The starting design is a 69-residue minibinder that sits with its second and third helices against the hydrogenase 2 maturation protease from Mycobacteriaceae. All structures and binding effects here are computed, not measured.

Target: MTAGAVVVVGLGNRYRRDDGVGVVAAAALDELGLPDIRVVTDIVEPMGLLEAWSGAGLAIVIDAAVATPPMPGRVSRCSLSDLAAHQAMSSHRVDLAATYALGKVLDRIPDKLAVLTVEVADTGHGVGLTPQVAAAVPATVRMAVDLATAVHHGDAEVRPLVAGQEGDWSHQSHGSPGDGGARSAHL

Starting binder: DRYYIRFRFRGFDRLFRILRENAEEDLDRFFNFLLEEAKAAKKRGDPHLLHFFRYIFRLYFFFRRLFRR

The two are predicted to dock like this:
């Protein structure tokens, strides 16, 4: 696996208001012109997703999520189990949990998968995001860029030589969660 | 393989019947049927069966989109 094998996939329908947030965020990321990142925004069914991410060292999927109670604009990095528990099939053409399970059977999965979700307010007909969801796009893009650049081990802007800083302290006290909706999720 | 040939005919007939009868609720049950058959094929380790199932799922999702439009 090489660092140049990153794919960012924006899922959703731009003609269903906030359901397009994954596509909008992926397109915004693509406008940054980052090298060695491939962006895909035209997935309409699960086999297309499997083909887009098969062989990738890292796949970053950006998608809308429906939650109860709703917190529109909340951005999270989610596990597949968390996503399946919070998401109804009717809001998307592509069910990520089911698609990944199918990919495992068909030998069509990436080496690593990260899922970023943006909770939505309005998925009715129409173009354009609600203000709360639109406001979440920059943070979503930033999270995707951070994930993509973390795959590259090498010359960060600063390379600290610090040993033992992040040892295995599994009982580490947690600070207050921000209101930006970030959640701990494992890749 | 006799199971492979029988499945191909039975699977297509079932899919065409669902489409002919416009029975959307049966599509989810048919997906789960296909998934279990693909899992069995993967366990057998036959790469031709996996290629066949990739094709079958492409057809399934093509036809499923007809009910969602």
């Amino acid at each position: 696996m090489t660092a140049g094998a990153v794919v960012v996939v924006g899922l959703g329908n731009r003609y269903r208001r906030d359901d397009g947030v994954g596509v909008v965020a992926a397109a915004a990321l693509d406008e940054l012109g980052l090298p060695d990142i491939r962006v895909v925004t035209d997935i309409v069914e699960p086999m297309g997703l499997l083909e887009a991410w098969s062989g990738a060292g890292l796949a970053i999927v950006i998608d809308a999520a429906v939650a109860t109670p709703p917190m529109p604009g909340r951005v999270s990095r989610c596990s597949l189990s968390d996503l399946a528990a919070h998401q109804a099939m009717s809001s998307h053409r592509v069910d990520l949990a089911a698609t990944y399970a199918l990919g495992k059977v068909l030998d069509r999965i990436p080496d690593k998968l990260a899922v970023l979700t943006v909770e939505v307010a309005d998925t009715g007909h129409g173009v354009g995001l609600t203000p709360q969801v639109a406001a979440a796009v920059p943070a979503t893009v930033r999270m995707a860029v951070d994930l993509a650049t973390a795959v590259h081990h090498g010359d960060a802007e600063v390379r600290p030589l610090v040993a033992g800083q992040e040892g295995d302290w599994s009982h580490q006290s947690h600070g207050s969660p921000g209101d930006g909706g970030a959640r701990s999720a494992h890749l | 393989d006799r199971y492979y040939i029988r499945f191909r005919f039975r699977g297509f007939d079932r899919l065409f019947r669902i489409l002919r009868e416009n029975a959307e609720e049966d599509l989810d049950r048919f997906f789960n049927f296909l998934l279990e058959e693909a899992k069995a094929a993967k366990k057998r380790g036959d790469p031709h069966l996996l290629h066949f199932f990739r094709y079958i799922f492409r057809l399934y999702f093509f036809f499923r989109r007809l009910f969602r439009r």

On the binder's helix 2, L35, K39 and K42 gather around target V105, and K42 also forms a hydrogen bond to the target's K104 backbone and a salt bridge with its D107. On helix 3, F57 and F61 cover a largely hydrophobic target patch of E45, P46, M47, L102 and L106. Binder arginines flank them: R54 hydrogen-bonds to the backbone of target L106 and lies against R108, R58 pairs with target E51, and R65 rests on target V44 and E45.

Each mutant is made from the reference, the best design so far, and compared with it.

What does F57I do in helix 3? Predicted affinity falls sharply. The phenylalanine spans target M47, L102 and L106, whereas isoleucine meets only P46 and M47. The binder shifts, and despite some new packing from helix 2, its K42 and R54 lose their hydrogen bonds to the target backbone. The ring's reach probably helps seat both helices.

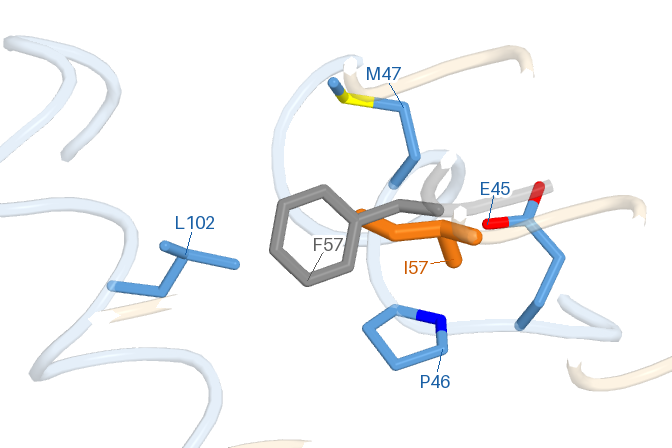
F57I beside target E45, P46, M47 and L102, with the old side chain gray, the new one orange and target residues blue. Here and below, any dashes link polar atoms that lie close in one sampled model; the discussion ignores those that don't recur across predictions.

How does K42H fare in helix 2? It comes out far behind in the prediction, with no reliable placement for the binder. Histidine is shorter than lysine and mostly uncharged, so it is probably a poor partner for both the target's K104 backbone and its acidic D107.

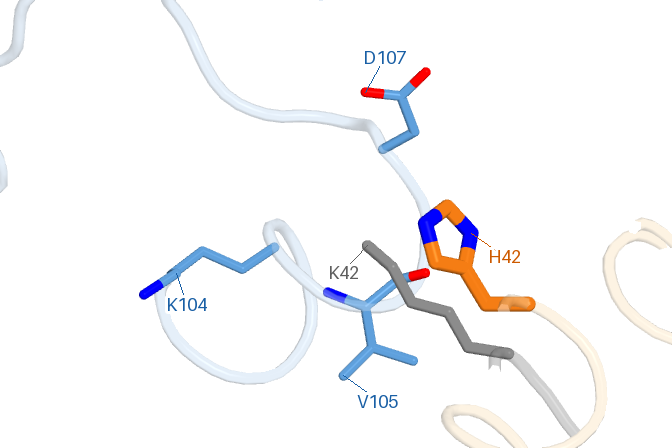
K42H with target K104, V105 and D107.

What happens with R54K and F61I together? Predicted affinity drops steeply. No dependable complex emerges, so the new contacts are unknown. Lysine may not reproduce the arginine's hydrogen bond to target L106, and isoleucine offers less surface to target P46 and M47, but the effects cannot be separated here.

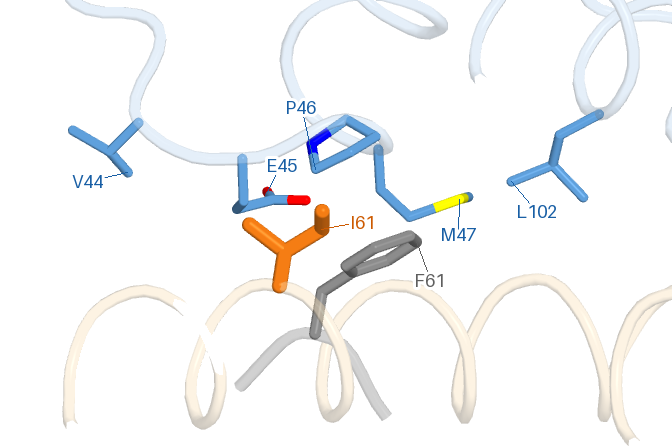
F61I, overlaid on the reference pose, with target V44, E45, P46, M47 and L102.

And R64M, late in helix 3? Predicted affinity falls. Neither side chain holds a steady contact with the target, yet the binder moves: its R58 reaches target M47, and its R65 draws away from the positive target R93. These changes do not explain the loss.

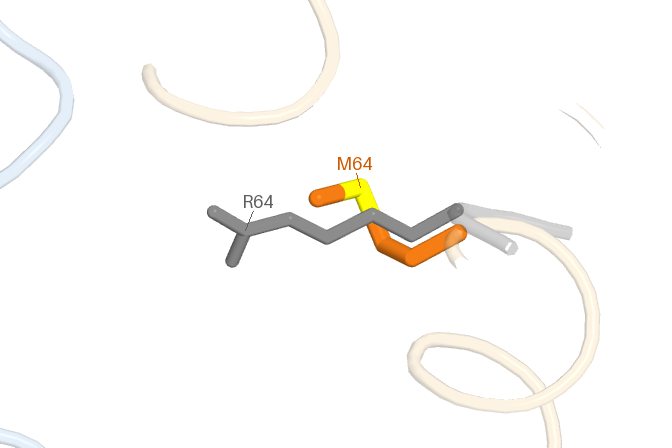
R64M, with no target residue near enough to draw.

What about F61L alone? This mutant lands far behind in the prediction, and its position on the target becomes uncertain. Leucine is still hydrophobic, which suggests that the surface formed by target E45, P46, M47 and L102 needs the breadth or flatness of the ring.

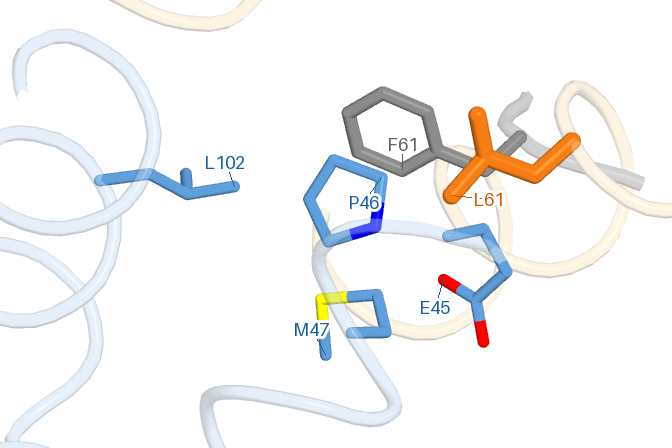
F61L, overlaid on the reference pose, with target E45, P46, M47 and L102.

How does the design respond to R58L? It comes out behind in the prediction. Leucine trades the salt bridge with target E51 for packing on M47. Helix 2 picks up contacts, but binder R54, F57 and F61 lose touch with target R108, L106 and E45, respectively. The salt bridge may help hold helix 3 in place.

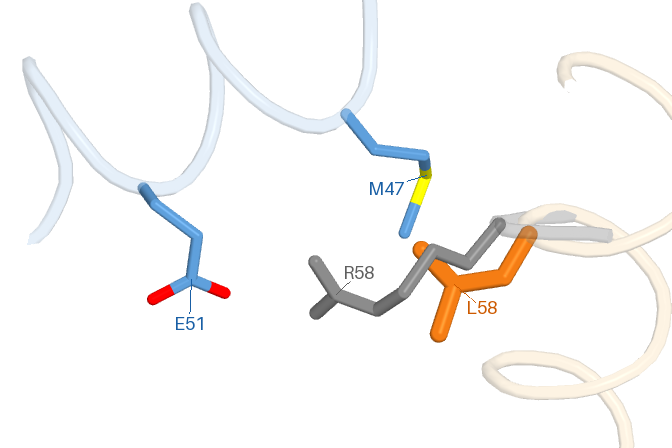
R58L with target M47 and E51.

What if R58K is paired with R65A? Predicted affinity falls. Although still positive, the lysine lies on target M47 instead of pairing with E51, hinting that arginine's geometry matters. Alanine gives up the packing on target V44 and E45 and only grazes R93. Helix 3 also loses the same neighboring contacts as with R58L, though either mutation could contribute.

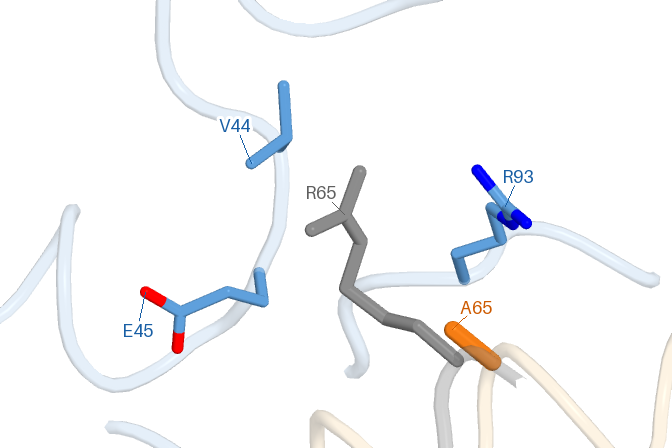
R65A with target V44, E45 and R93.

Back on helix 2, what does K39V bring? A large fall in predicted affinity. Valine touches target V105 just as lysine does, but the binder shifts, parting its F57 from target L106 and its R65 from target E45. A short, branched side chain may set a different spacing, and valine is also less suited to a helix.

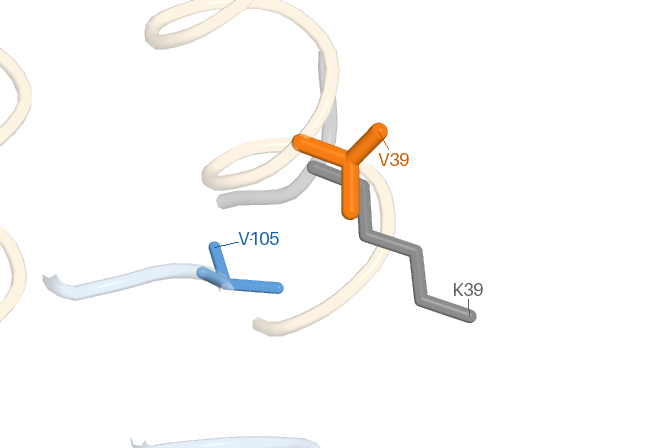
K39V with target V105.

What is the effect of F31Y? Predicted affinity rises, and this mutant becomes the reference. Phenylalanine only brushes target L102, and tyrosine lightly touches A98 as well. The binder resettles, bringing its L50 onto target D107 and its R58 onto target M47. No hydrogen bond to the target appears for the new hydroxyl, so the gain may come from the altered seating.

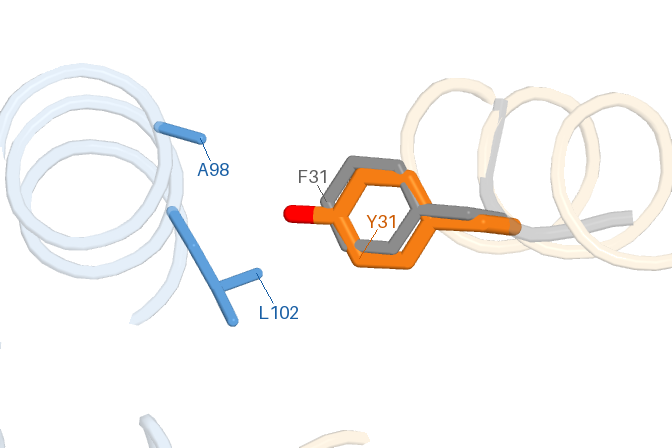
F31Y with target A98 and L102.

How do L35F and Y55L do on top of that? They come out ahead in the prediction, and both join F31Y in the reference. Binder L35, by now against target L102 and V105, gives way to a ring that also covers A101, and the pose adjusts. Position 55 has no lasting target contact before or after. Fuller coverage of the hydrophobic target helix is a plausible cause, but neither mutation is tested alone.

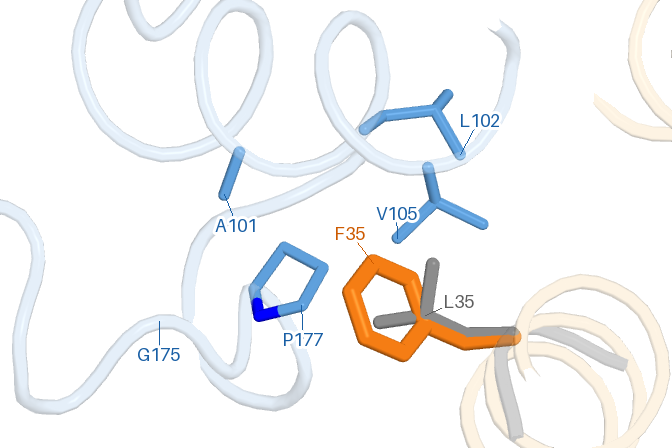
L35F with target A101, L102, V105, G175 and P177.

What does K42H do in this new background? Predicted affinity again falls sharply, and the binder finds no convincing pose. The added packing nearby apparently cannot replace the lysine's bonds to target K104 and D107.

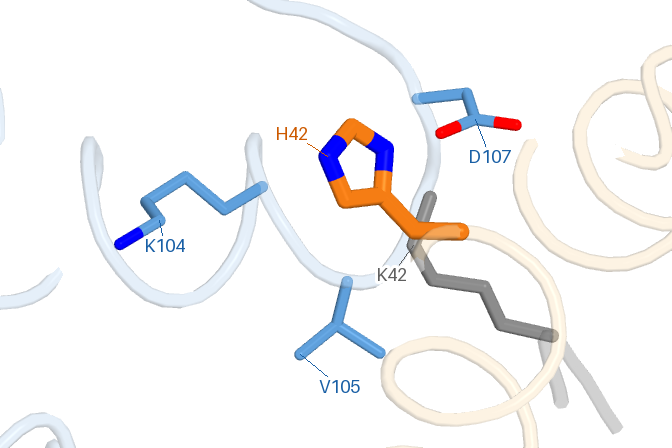
K42H, overlaid on the reference pose, with target K104, V105 and D107.

Where does R64L land? About level in the prediction, so the reference stays. The arginine has no regular partner on the target, and after a shift in pose the leucine merely skims target S176, probably burying too little surface to matter.

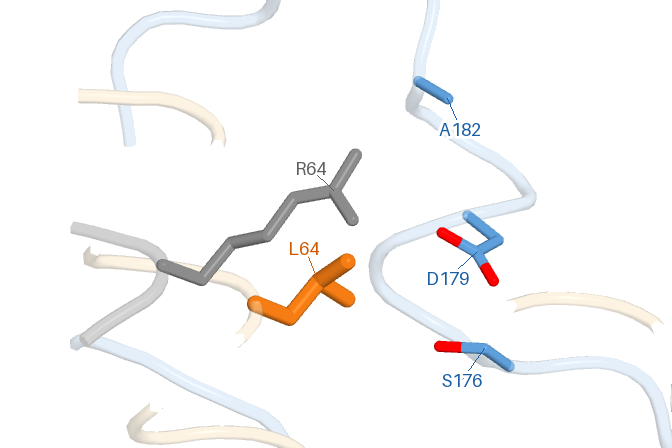
R64L with target S176, D179 and A182.

What comes of combining H51D with R64K? Predicted affinity falls a long way. Binder H51 has no stable target contact, but the aspartate puts a negative charge close to the target's own E51, and the binder moves. Position 64 stays unengaged. Repulsion is the likeliest explanation, although a share for R64K cannot be excluded.

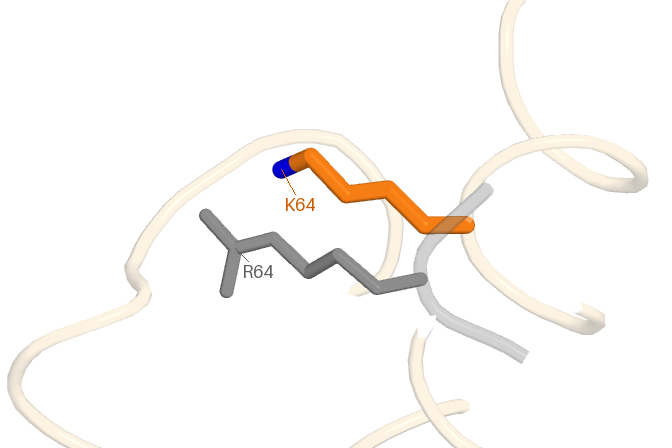
R64K, with no target residue within drawing range.

How about R54F with Y60H? The pair finishes far behind in the prediction, without a trustworthy bound structure. Phenylalanine's side chain cannot donate the arginine's hydrogen bond to target L106. Binder Y60 makes no consistent target contact but might support the binder's fold, so either change could be responsible.

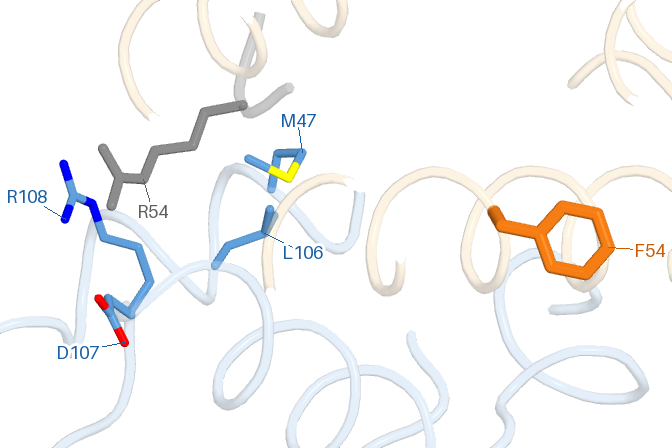
R54F, overlaid on the reference pose, with target M47, L106, D107 and R108.

And if K42H is accompanied by R68S? Predicted affinity plunges, and the binding mode is unresolved. Binder R68 only grazes target R183 and S184 in the reference. K42H alone gives the same result, so losing the lysine's polar contacts is probably explanation enough.

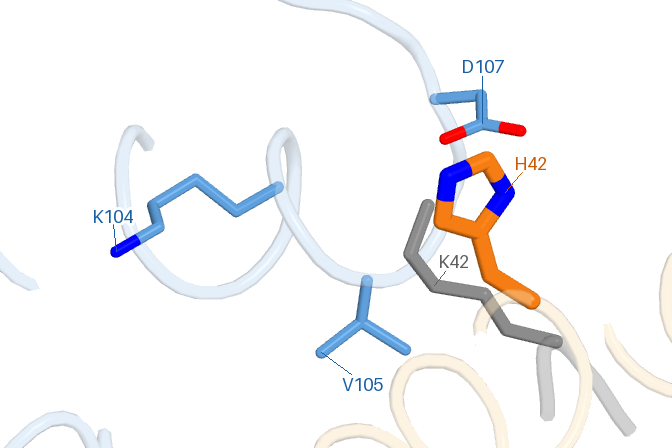
K42H in the double mutant, overlaid on the reference pose, with target K104, V105 and D107.

What do R54Y and R69L do together? Predicted affinity is essentially unchanged, and neither is kept. Tyrosine loses the hydrogen bond to target L106 but packs against M47 and R108, without arginine's like charge beside the latter. In the shifted pose, binder H51 hydrogen-bonds to target R108, while binder F61 leaves target L102. Position 69 makes no steady contact either way. Gains and losses seem to cancel, so a ring at 54 can be tolerated.

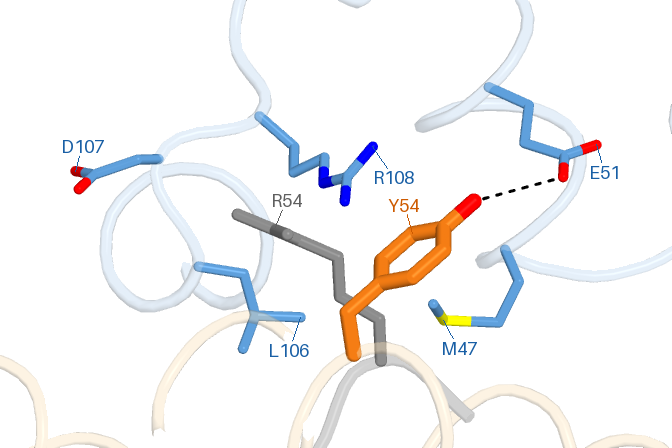
R54Y with target M47, E51, L106, D107 and R108.

What follows from D28Y plus F35G? The mutant trails far behind in the prediction and cannot be placed reliably. Glycine removes the ring lying on target A101, L102 and V105, and tends to loosen helices. That seems the likelier cause, since binder D28 has no settled target contact, but the tyrosine's effect is unknown.

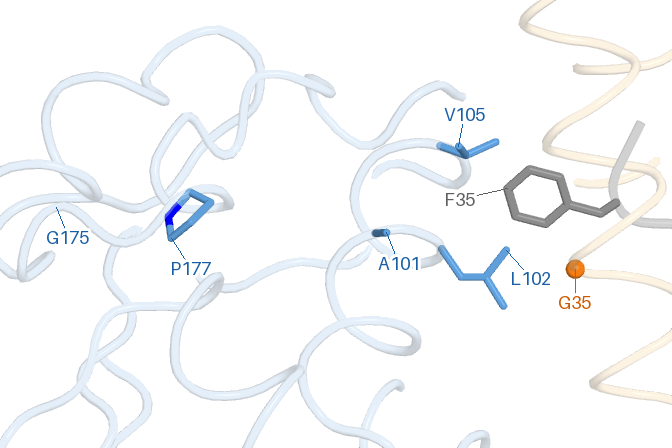
F35G with target A101, L102, V105, G175 and P177.

How does Y60L fare alongside R69L? Predicted affinity falls heavily, with no well-defined complex. Neither original residue steadily touches the target, so the contacts offer no explanation. R69L also appears in a mutant that holds level, which points tentatively to Y60L, perhaps through packing within the binder.

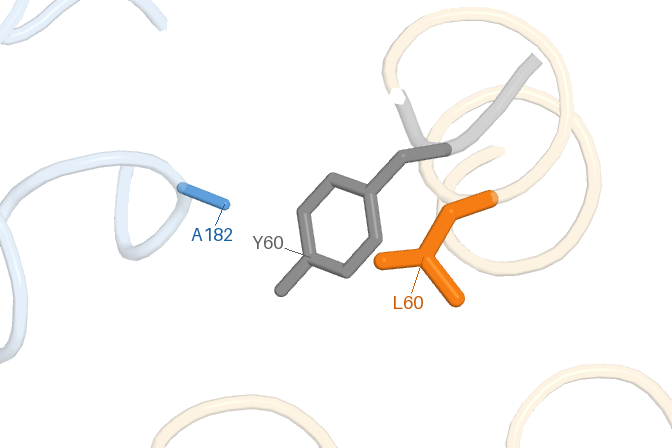
Y60L, overlaid on the reference pose, with target A182.

The best design overall carries F31Y, L35F and Y55L. It comes out far ahead of the start in the prediction, with a confidently modelled interface.

Final binder: DRYYIRFRFRGFDRLFRILRENAEEDLDRFYNFLFEEAKAAKKRGDPHLLHFFRLIFRLYFFFRRLFRR

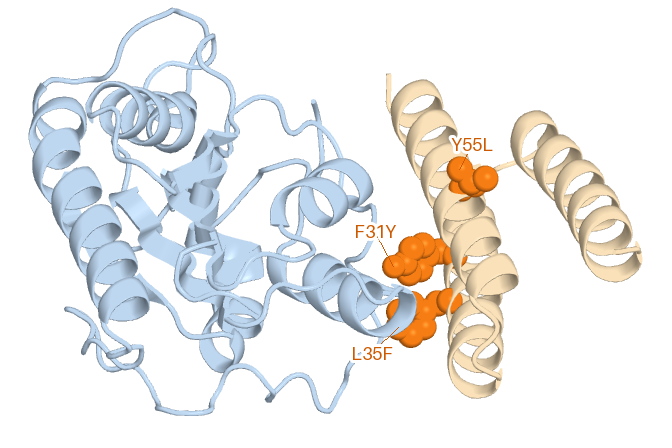
The final complex, with the target pale blue, the binder pale orange and side chains that differ from the start as orange spheres.

Against this target, the predictions favor broad aromatic side chains over its hydrophobic surface: binder F57 and F61 on target P46, M47, L102 and L106, and binder F35, introduced together with L55, on target A101, L102 and V105. At the margin, they prefer tyrosine to phenylalanine at binder position 31. Around that core they favor long, positive side chains, especially K42 for the target's K104 backbone and D107, R58 for target E51, and K39 alongside target V105. Binder L50, R54 and R65 complete the rim, with some room for tyrosine at 54.

The predictions disfavor smaller aliphatic residues at binder positions 57 and 61, histidine at 42, valine at 39 and loss of the salt bridge at 58. Less certainly, because the evidence comes from paired mutations, they also argue against glycine at 35, an acid near target E51, and replacing Y60, even though it has no steady contact with the target.